Recognition of a streptococcal YopX domain by an antibody Fv

The antibody covered a stretch of β-strands on a YopX protein domain-containing protein from Streptococcus, along with an adjoining loop and helical edge. This surface mixed acidic side chains with arginines and aromatic rings.

Target: MRVPKFRTWVKDEKRMLPVGDLDSSYKTTYLEESNGYRCERFFDEIELMEFTGLKDKNGVEICEGDIVKHKYICDGTFYTEAVIYDKNYASFGLKAKHGTIFYFVELNNDGLSSLEVIGNIWENKDLLGE

Starting antibody: VH: EVQLQESGAELMKPGASVKISCKATGYTSDKDWMEWIKQRPGHSLEWIGEIRPSTGKTYYNEKVKGKVTFTADASSNTAYMQLSSLTSEDSAVYYCARSNFGDIYWGQGTTLTVSS VL: DIELTQSPATLSVTPGDSVSLSCRASQSVGRYLHWYQQKSHESPRLLIKYASILDSGIPSRFSGSGSGTDFTLSINSVETEDFGVYFCQQRSNQPTTFGGGTKLDIK

A model of the two together, with the target as the first chain:
């Protein structure tokens, strides 16, 4: 059985925290803090991000909102792209600046093996370039 | 609906250890936490910590670190709090509370008296 | 630790009066404040959760308001069974903490 895993950006506090548990009825989450405690935040206070189930070339788990280096097969050029979930195709992928989505399920072994997480859109937005 | 039954009152000597139990009956969830709260006479409530019975995960108030140990037995739906090296400051009513976010249910309390 | 200060410490009223009890947090706890009633020799009873949501089975004369640092529990037309001690609890951050309580006494 697949168990989904999440992290959150706590908007006003500008902190990235892993999710311990969540509840759709109260629309709240328990978030795990590095100090050995947990806290509770409502859905409207956070940006919820799901882990894709994939790891980058360094073994780092790839999550929604990550900024990833990706080597294109056609020209061997490295691009930095954000991980998104496309609800229209129920799939995770990399969103290029011109709007094309490279879905992870459609990457070949060379594409998948080139992935490297270098930041995320909440802490490192400038990595996507201007 | 869940009901919580705590073990009976305890009279203890300084330096001893005690283990208080809290048994849950009725509807429970794997997302439930069992919390422990202390109330000394004439004082407010003090959160001691919690255990998630489904996983054994614990969080302790830093003020009780080394004093308190939580365990749980999933087969009997019972959580335990062990207090060690008892002093008169440990004389209090100890409540268990079962929580799942905003759903919170309290036990009847266990009175602990530590007398010299 | 987040400190909760309740006021007044004691409030003496006649049944039928309406009252407001205050809870102030040392830092923002958002909406993560619960209210409890504790009668003599009883465990606490949850009244209000998340600042303003009435728990199941609690009479509608109880209501809660506030967010951030300043919170109020209101009892419209106090009844004889309402006398006891009222505590606020923040559950925003661990360790979760309680106020010192407000005792509601019969005048």
């Amino acid at each position: 059985m697949r168990v989904p895993k999440f992290r959150t950006w706590v908007k006003d506090e500008k902190r990235m925290l892993p999710v311990g548990d969540l509840d759709s009825s109260y629309k709240t989450t328990y978030l795990e803090e590095s100090n050995g405690y947990r806290c509770e935040r409502f859905f409207d206070e956070i940006e919820l991000m799901e882990f894709t189930g994939l790891k980058d070339k360094n073994g780092v788990e790839i999550c929604e909102g990550d900024i990833v280096k990706h080597k294109y097969i056609c020209d061997g050029t490295f691009y930095t792209e954000a991980v998104i979930y496309d609800k229209n195709y129920a799939s995770f992928g990399l969103k290029a600046k011109h709007g094309t989505i490279f879905y992870f399920v459609e990457l070949n072994n060379d594409g998948l093996s080139s992935l490297e997480v270098i930041g995320n859109i909440w802490e490192n937005k400038d990595l996507l370039g201007e | 609906e869940v009901q919580l039954q705590e073990s009976g009152a305890e009279l203890m000597k300084p330096g001893a250890s005690v283990k208080i139990s809290c048994k849950a009956t009725g509807y429970t969830s794997d997302k439930d936490w069992m919390e422990w709260i202390k109330q000394r006479p004439g004082h407010s409530l003090e959160w001691i910590g919690e255990i998630r019975p489904s996983t054994g995960k614990t969080y302790y108030n830093e003020k009780v670190k080394g004093k308190v140990t939580f365990t749980a037995d999933a087969s009997s739906n019972t959580a335990y709090m062990q207090l060690s090296s008892l002093t008169s400051e440990d004389s209090a009513v100890y409540y268990c509370a079962r929580s799942n976010f905003g759903d919170i249910y309290w036990g009847q309390g266990t009175t602990l008296t530590v007398s010299s | 630790d987040i400190e909760l200060t309740q006021s007044p410490a004691t409030l003496s009223v006649t049944p039928g009066d309406s009252v407001s009890l205050s809870c102030r947090a040392s830092q923002s706890v958002g909406r993560y404040l619960h209210w409890y009633q504790q009668k003599s020799h009883e465990s606490p009873r949850l009244l209000i959760k998340y600042a303003s949501i009435l728990d199941s089975g609690i009479p509608s004369r109880f209501s809660g308001s506030g967010s951030g640092t300043d919170f109020t529990l209101s009892i419209n037309s106090v009844e004889t069974e309402d006398f006891g001690v009222y505590f606020c609890q923040q559950r925003s951050n661990q360790p979760t903490t309680f106020g010192g309580g407000t005792k509601l006494d019969i005048k």

All structures were modeled, and every statement about binding is a prediction drawn from those models, not a measurement. Numbering is sequential along each chain. Each step mutated the reference, the best design up to that point.

1. Heavy-chain K31S and F101I were combined with light-chain Y32L and S92N. On the target, K31 had touched D21 and L22, F101 had covered D21–D23 and T28–Y30, Y32 had met E40–F42 and E45, and S92 had hydrogen-bonded to E40 and R41. Predicted affinity decreased. N92 kept its bonds, but S31 only grazed target D23, I101 covered less of the strands, and L32 made no hydrogen bonds. These losses may have added up.

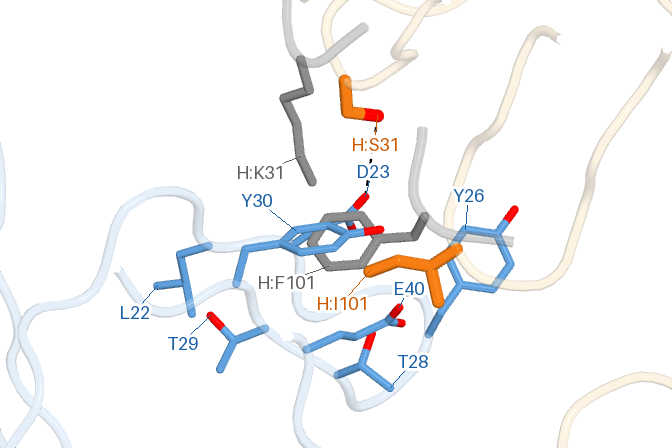
Heavy-chain F101I and K31S near target L22, D23, Y26 and T28–Y30, with old side chains gray, new ones orange and target residues blue. In every panel, a dashed line is a polar contact in that particular model; the text goes by what most predictions agree on, which may be fewer bonds.

2. Heavy-chain E50D and D103F accompanied light-chain K49F and P95F. E50 had formed a salt bridge with target R38, D103 and K49 had hydrogen-bonded to target Y26, and P95 had rested against target Y37. The variant ranked far lower. It could not be placed reliably, so contacts offered no explanation.

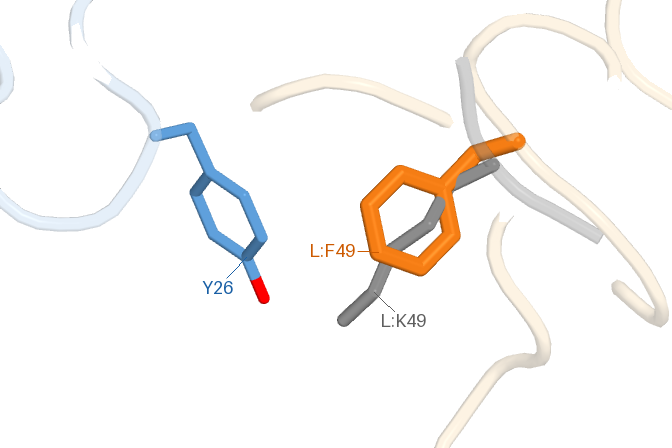
Light-chain K49F beside target Y26.

3. Light-chain Y50R was paired with P95F. Y50 had lain against target Y26, E40 and F42, hydrogen-bonding to E40, while P95 adjoined target Y37. Predicted affinity fell sharply, again without a dependable binding geometry. P95F was common to both setbacks, so a bulky ring there was suspect, though never tested alone.

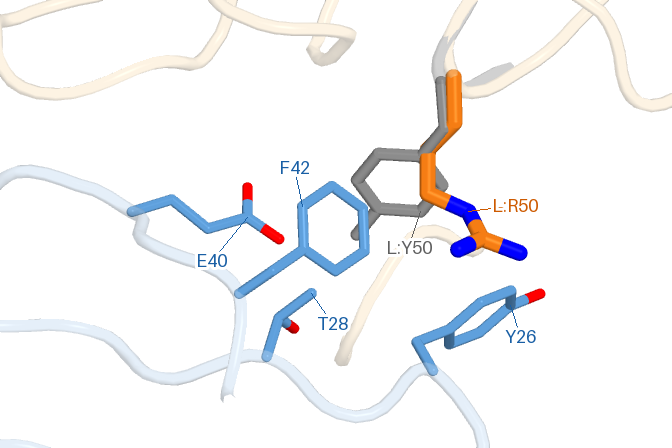
Light-chain Y50R, overlaid on the reference pose, with target Y26, T28, E40 and F42.

4. Heavy-chain E50L joined light-chain R31K, Y50V and Q94F. E50 and R31 had formed salt bridges with target R38 and D44, respectively, Y50 had bonded to target E40, and Q94 had bonded to the backbone of target R38. This design ranked far below the reference. Its placement was uncertain, and no single cause could be identified.

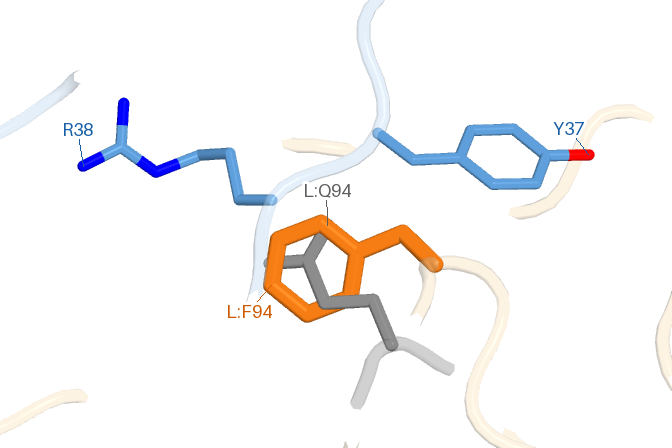
Light-chain Q94F near target Y37 and R38.

5. Heavy-chain K31H and E50N replaced the lysine touching target D21 and L22 and the glutamate paired with target R38. Predicted affinity declined. H31 merely brushed L22, and N50 scarcely reached R38. Both mutations removed a charge complementary to the nearby surface, a plausible reason for the decline.

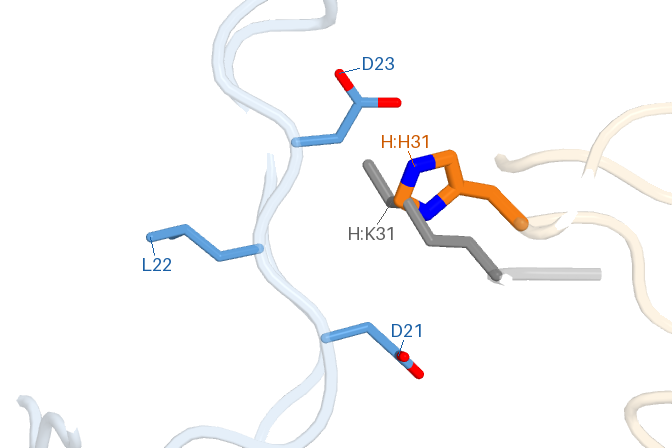
Heavy-chain K31H beside target D21, L22 and D23.

6. Light-chain R31F and S92N altered an arginine touching target F42 and D44 and a serine bonded to target E40 and R41. The pair ranked lower. N92 preserved the hydrogen bonds and F31 still met F42, but the salt bridge to D44 was gone. That seemed the likeliest cost, although some contacts elsewhere also disappeared.

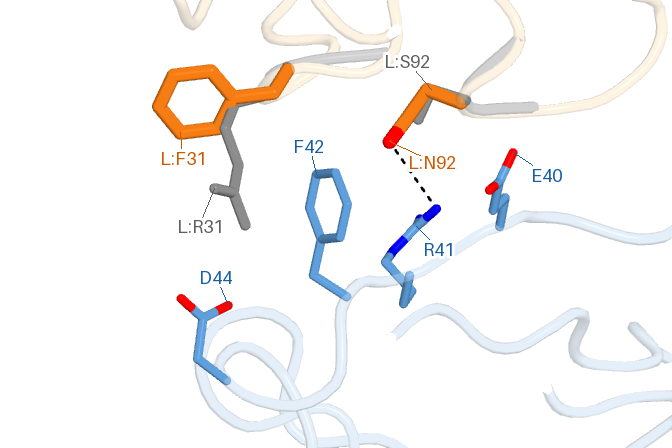
Light-chain S92N and R31F with target E40–F42 and D44.

7. Heavy-chain Y59M replaced a ring lying along target G36–R38, and light-chain S92Y enlarged the residue bonded to target E40 and R41. Predicted affinity increased, and both mutations entered the reference. M59 retained only G36 and Y37. Y92 lost the backbone bond to E40 but lay against R41 and hydrogen-bonded to target E13. An aromatic face suits an arginine neighbor, which may explain the gain.

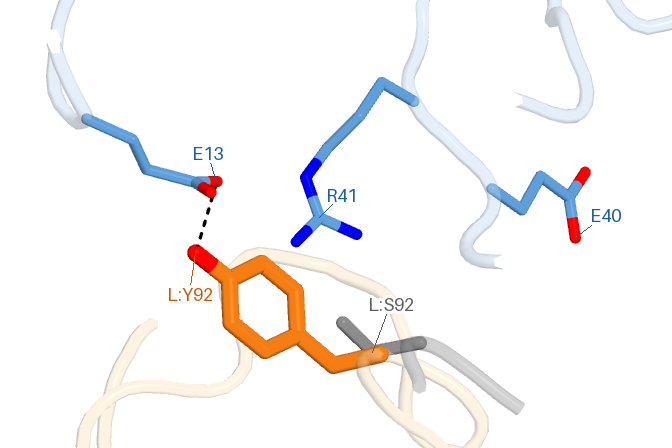
Light-chain S92Y with target E13, E40 and R41.

8. Heavy-chain F101H and D103Q changed the ring spanning target D21–D23, T28–Y30 and E40, and the aspartate bonded to target Y26. The variant ranked higher and became the reference. H101 touched target Y26 and hydrogen-bonded to T28 and Y30, while Q103 made no lasting contact. Heavy-chain K31 gained a salt bridge to target D23. The new bonds, or removing a negative charge near an acidic surface, could have helped.

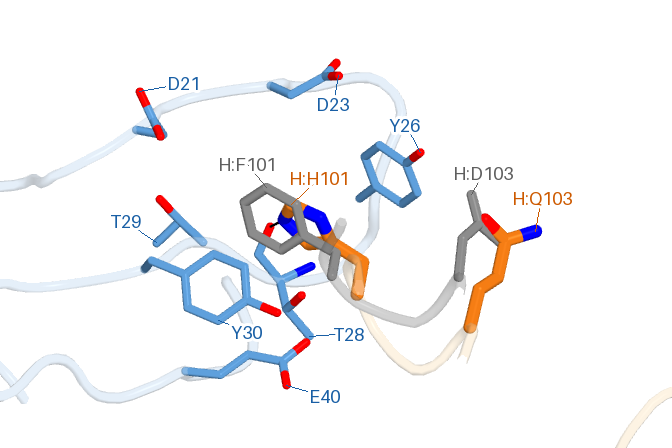
Heavy-chain F101H and D103Q with target D21, D23, Y26, T28–Y30 and E40.

9. Heavy-chain M59L and light-chain Q94Y came next. M59 had touched target G36 and Y37, and Q94 had met Y37 and bonded to the R38 backbone. Predicted affinity was essentially unchanged, so the reference stood. L59 kept only Y37, while Y94 touched Y37 and R38 and hydrogen-bonded to the latter, apparently an even exchange.

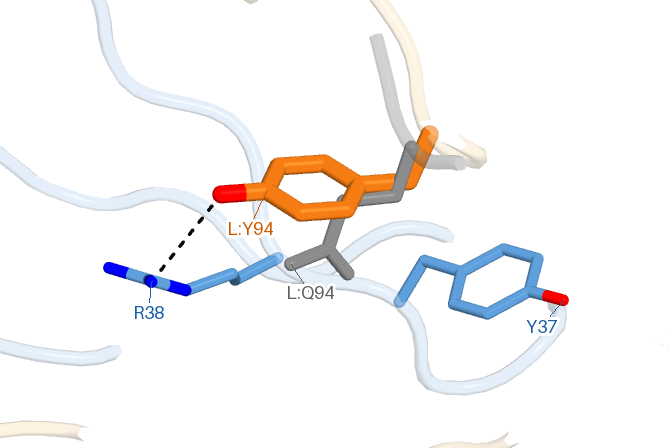
Light-chain Q94Y against target Y37 and R38.

10. Heavy-chain S99I and H101N were combined with light-chain R31K and Y32N. On the target, S99 had grazed R38, H101 had engaged Y26, T28 and Y30, R31 had paired with D44 and E45, and Y32 had covered E40–F42 and E45. The design ranked lower. I99 and N101 made little or no contact, N32 only bonded to E40, and K31 formed no salt bridge despite its charge. Shorter reach at positions 101 and 31 probably contributed.

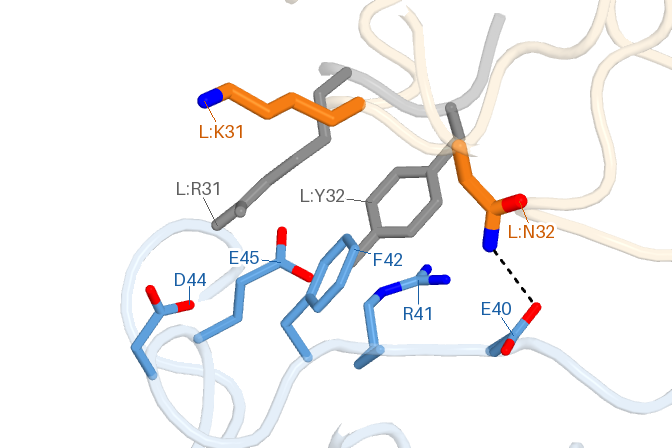
Light-chain Y32N and R31K near target E40–F42, D44 and E45.

11. Light-chain Y32V and D55N changed the tyrosine bonded to target F42 and E45 and an aspartate with no stable target contact. The ranking was about the same, and neither was retained. V32 touched only target E40 and F42, and N55 stayed clear. The tyrosine's hydrogen bonds therefore appeared dispensable.

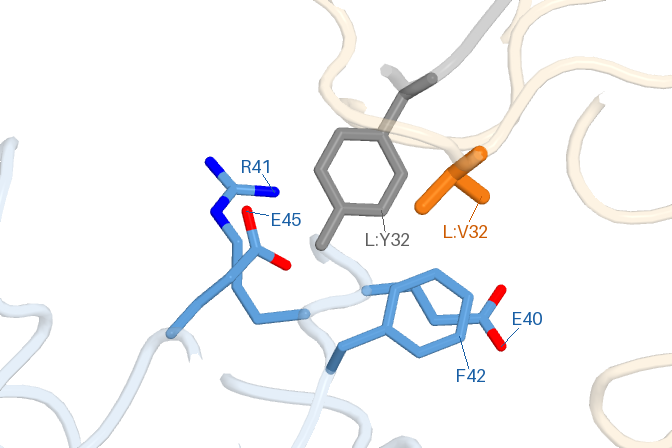
Light-chain Y32V with target E40–F42 and E45.

12. Heavy-chain G102N added a side chain where glycine had skimmed target E40, and light-chain Y32M replaced the ring over target E40–F42 and E45. Predicted affinity dropped. N102 met target Y26, and M32 touched T28 and E40–F42. Heavy-chain N100 and H101 both lost Y26, suggesting that replacing glycine had disturbed their loop, although similar losses had been tolerated in step 11.

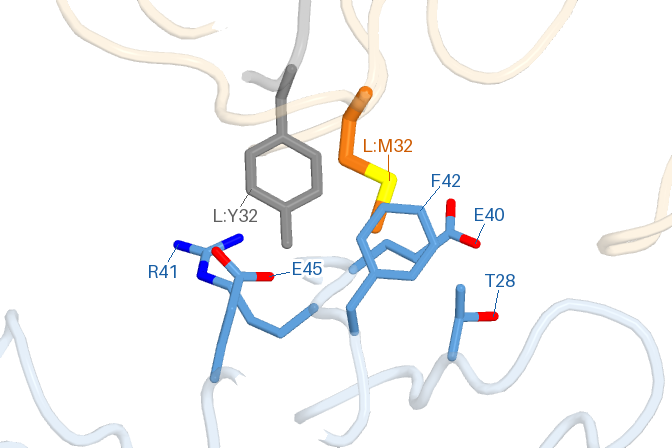
Light-chain Y32M with target T28, E40–F42 and E45.

13. Heavy-chain R52Q replaced an arginine paired with target D21, and light-chain Y32W enlarged the ring over target E40–F42 and E45. The result ranked lower. W32 kept most of the tyrosine's contacts, but Q52 disengaged and heavy-chain H101 lost its bond to target Y30. Losing the charge pair at D21 may have contributed.

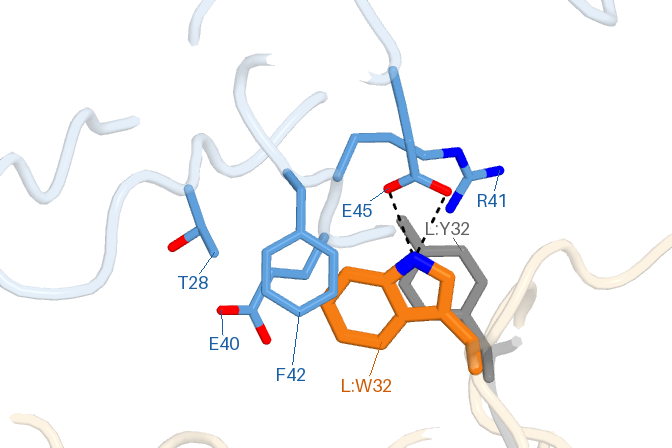
Light-chain Y32W with target T28, E40–F42 and E45.

14. Heavy-chain T55D, M59Y and H101F accompanied light-chain Y32D. T55 had lacked a persistent contact. On the target, M59 had touched G36 and Y37, H101 had met Y26, T28 and Y30, and Y32 had covered E40–F42 and E45. Predicted affinity rose, and all four mutations passed into the reference. The restored Y59 regained R38, and F101 spread over D21–D23 and T28–Y30 while keeping the backbone bond to Y30. Heavy-chain K31 paired with target D21 as heavy-chain R52 let go. D55 remained out of contact, and D32 sat close to the like charge of target E40. Broader aromatic packing may have outweighed that repulsion.

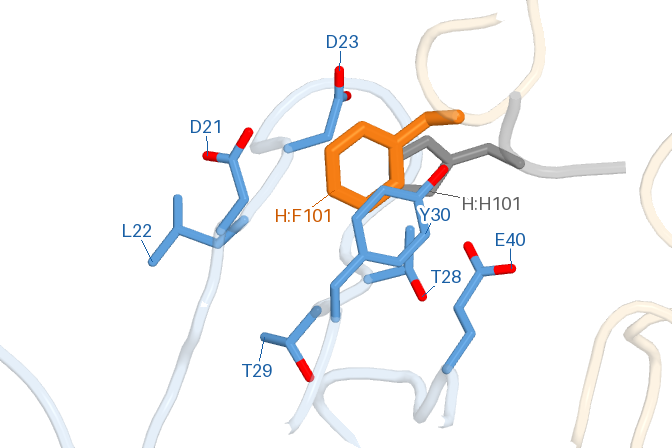
Heavy-chain H101F with target D21–D23, T28–Y30 and E40.

15. Light-chain Y50A and P95S replaced the tyrosine touching target Y26, E40 and F42 and the proline against target Y37. The variant ranked far lower. A50 retained only F42, S95 hardly reached Y37, and neighboring light-chain residues lost contacts with Y26. Both rings may have helped seat the light chain, but their contributions were not separated.

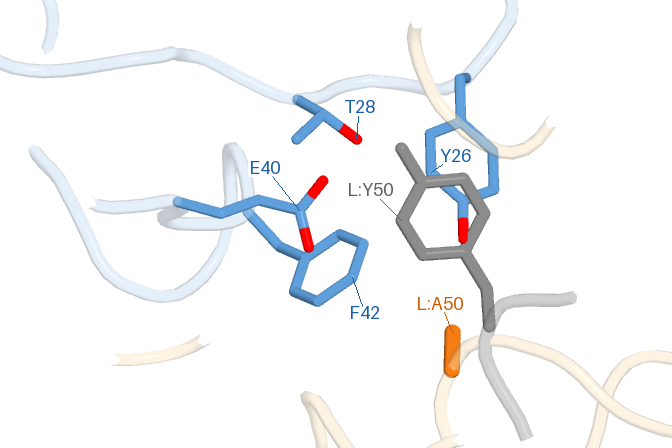
Light-chain Y50A with target Y26, T28, E40 and F42.

The design from step 14 was the best overall. It ranked far above the start, with a confidently modeled interface, and carried heavy-chain T55D and D103Q and light-chain Y32D and S92Y.

Final antibody: VH: EVQLQESGAELMKPGASVKISCKATGYTSDKDWMEWIKQRPGHSLEWIGEIRPSDGKTYYNEKVKGKVTFTADASSNTAYMQLSSLTSEDSAVYYCARSNFGQIYWGQGTTLTVSS VL: DIELTQSPATLSVTPGDSVSLSCRASQSVGRDLHWYQQKSHESPRLLIKYASILDSGIPSRFSGSGSGTDFTLSINSVETEDFGVYFCQQRYNQPTTFGGGTKLDIK

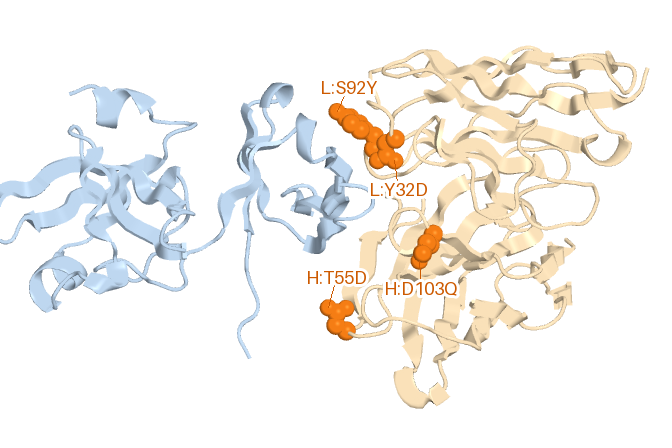
The final complex, with the target pale blue, the antibody pale orange and side chains differing from the start as orange spheres.

The predictions favored aromatic coverage of the target's strands, flanked by complementary charges. In the heavy chain, this meant a ring at 101 against target T28 and Y30, glutamate at 50 for target R38, and a basic partner for target D21, finally K31. Tyrosine at 59 covered target G36–R38, though aliphatic residues were tolerated. In the light chain, it meant arginine at 31 for target D44, tyrosine at 50 among target Y26, E40 and F42, tyrosine at 92 against target R41, and proline at 95 beside target Y37. Light-chain 32 was more permissive, and its aspartate was never shown to help by itself.

The predictions argued most strongly against replacing light-chain Y50 or P95, since every variant that did so ranked far lower. They also disfavored changing heavy-chain E50, K31 or G102, or light-chain R31. Because mutations always came in groups, these preferences remain inferences.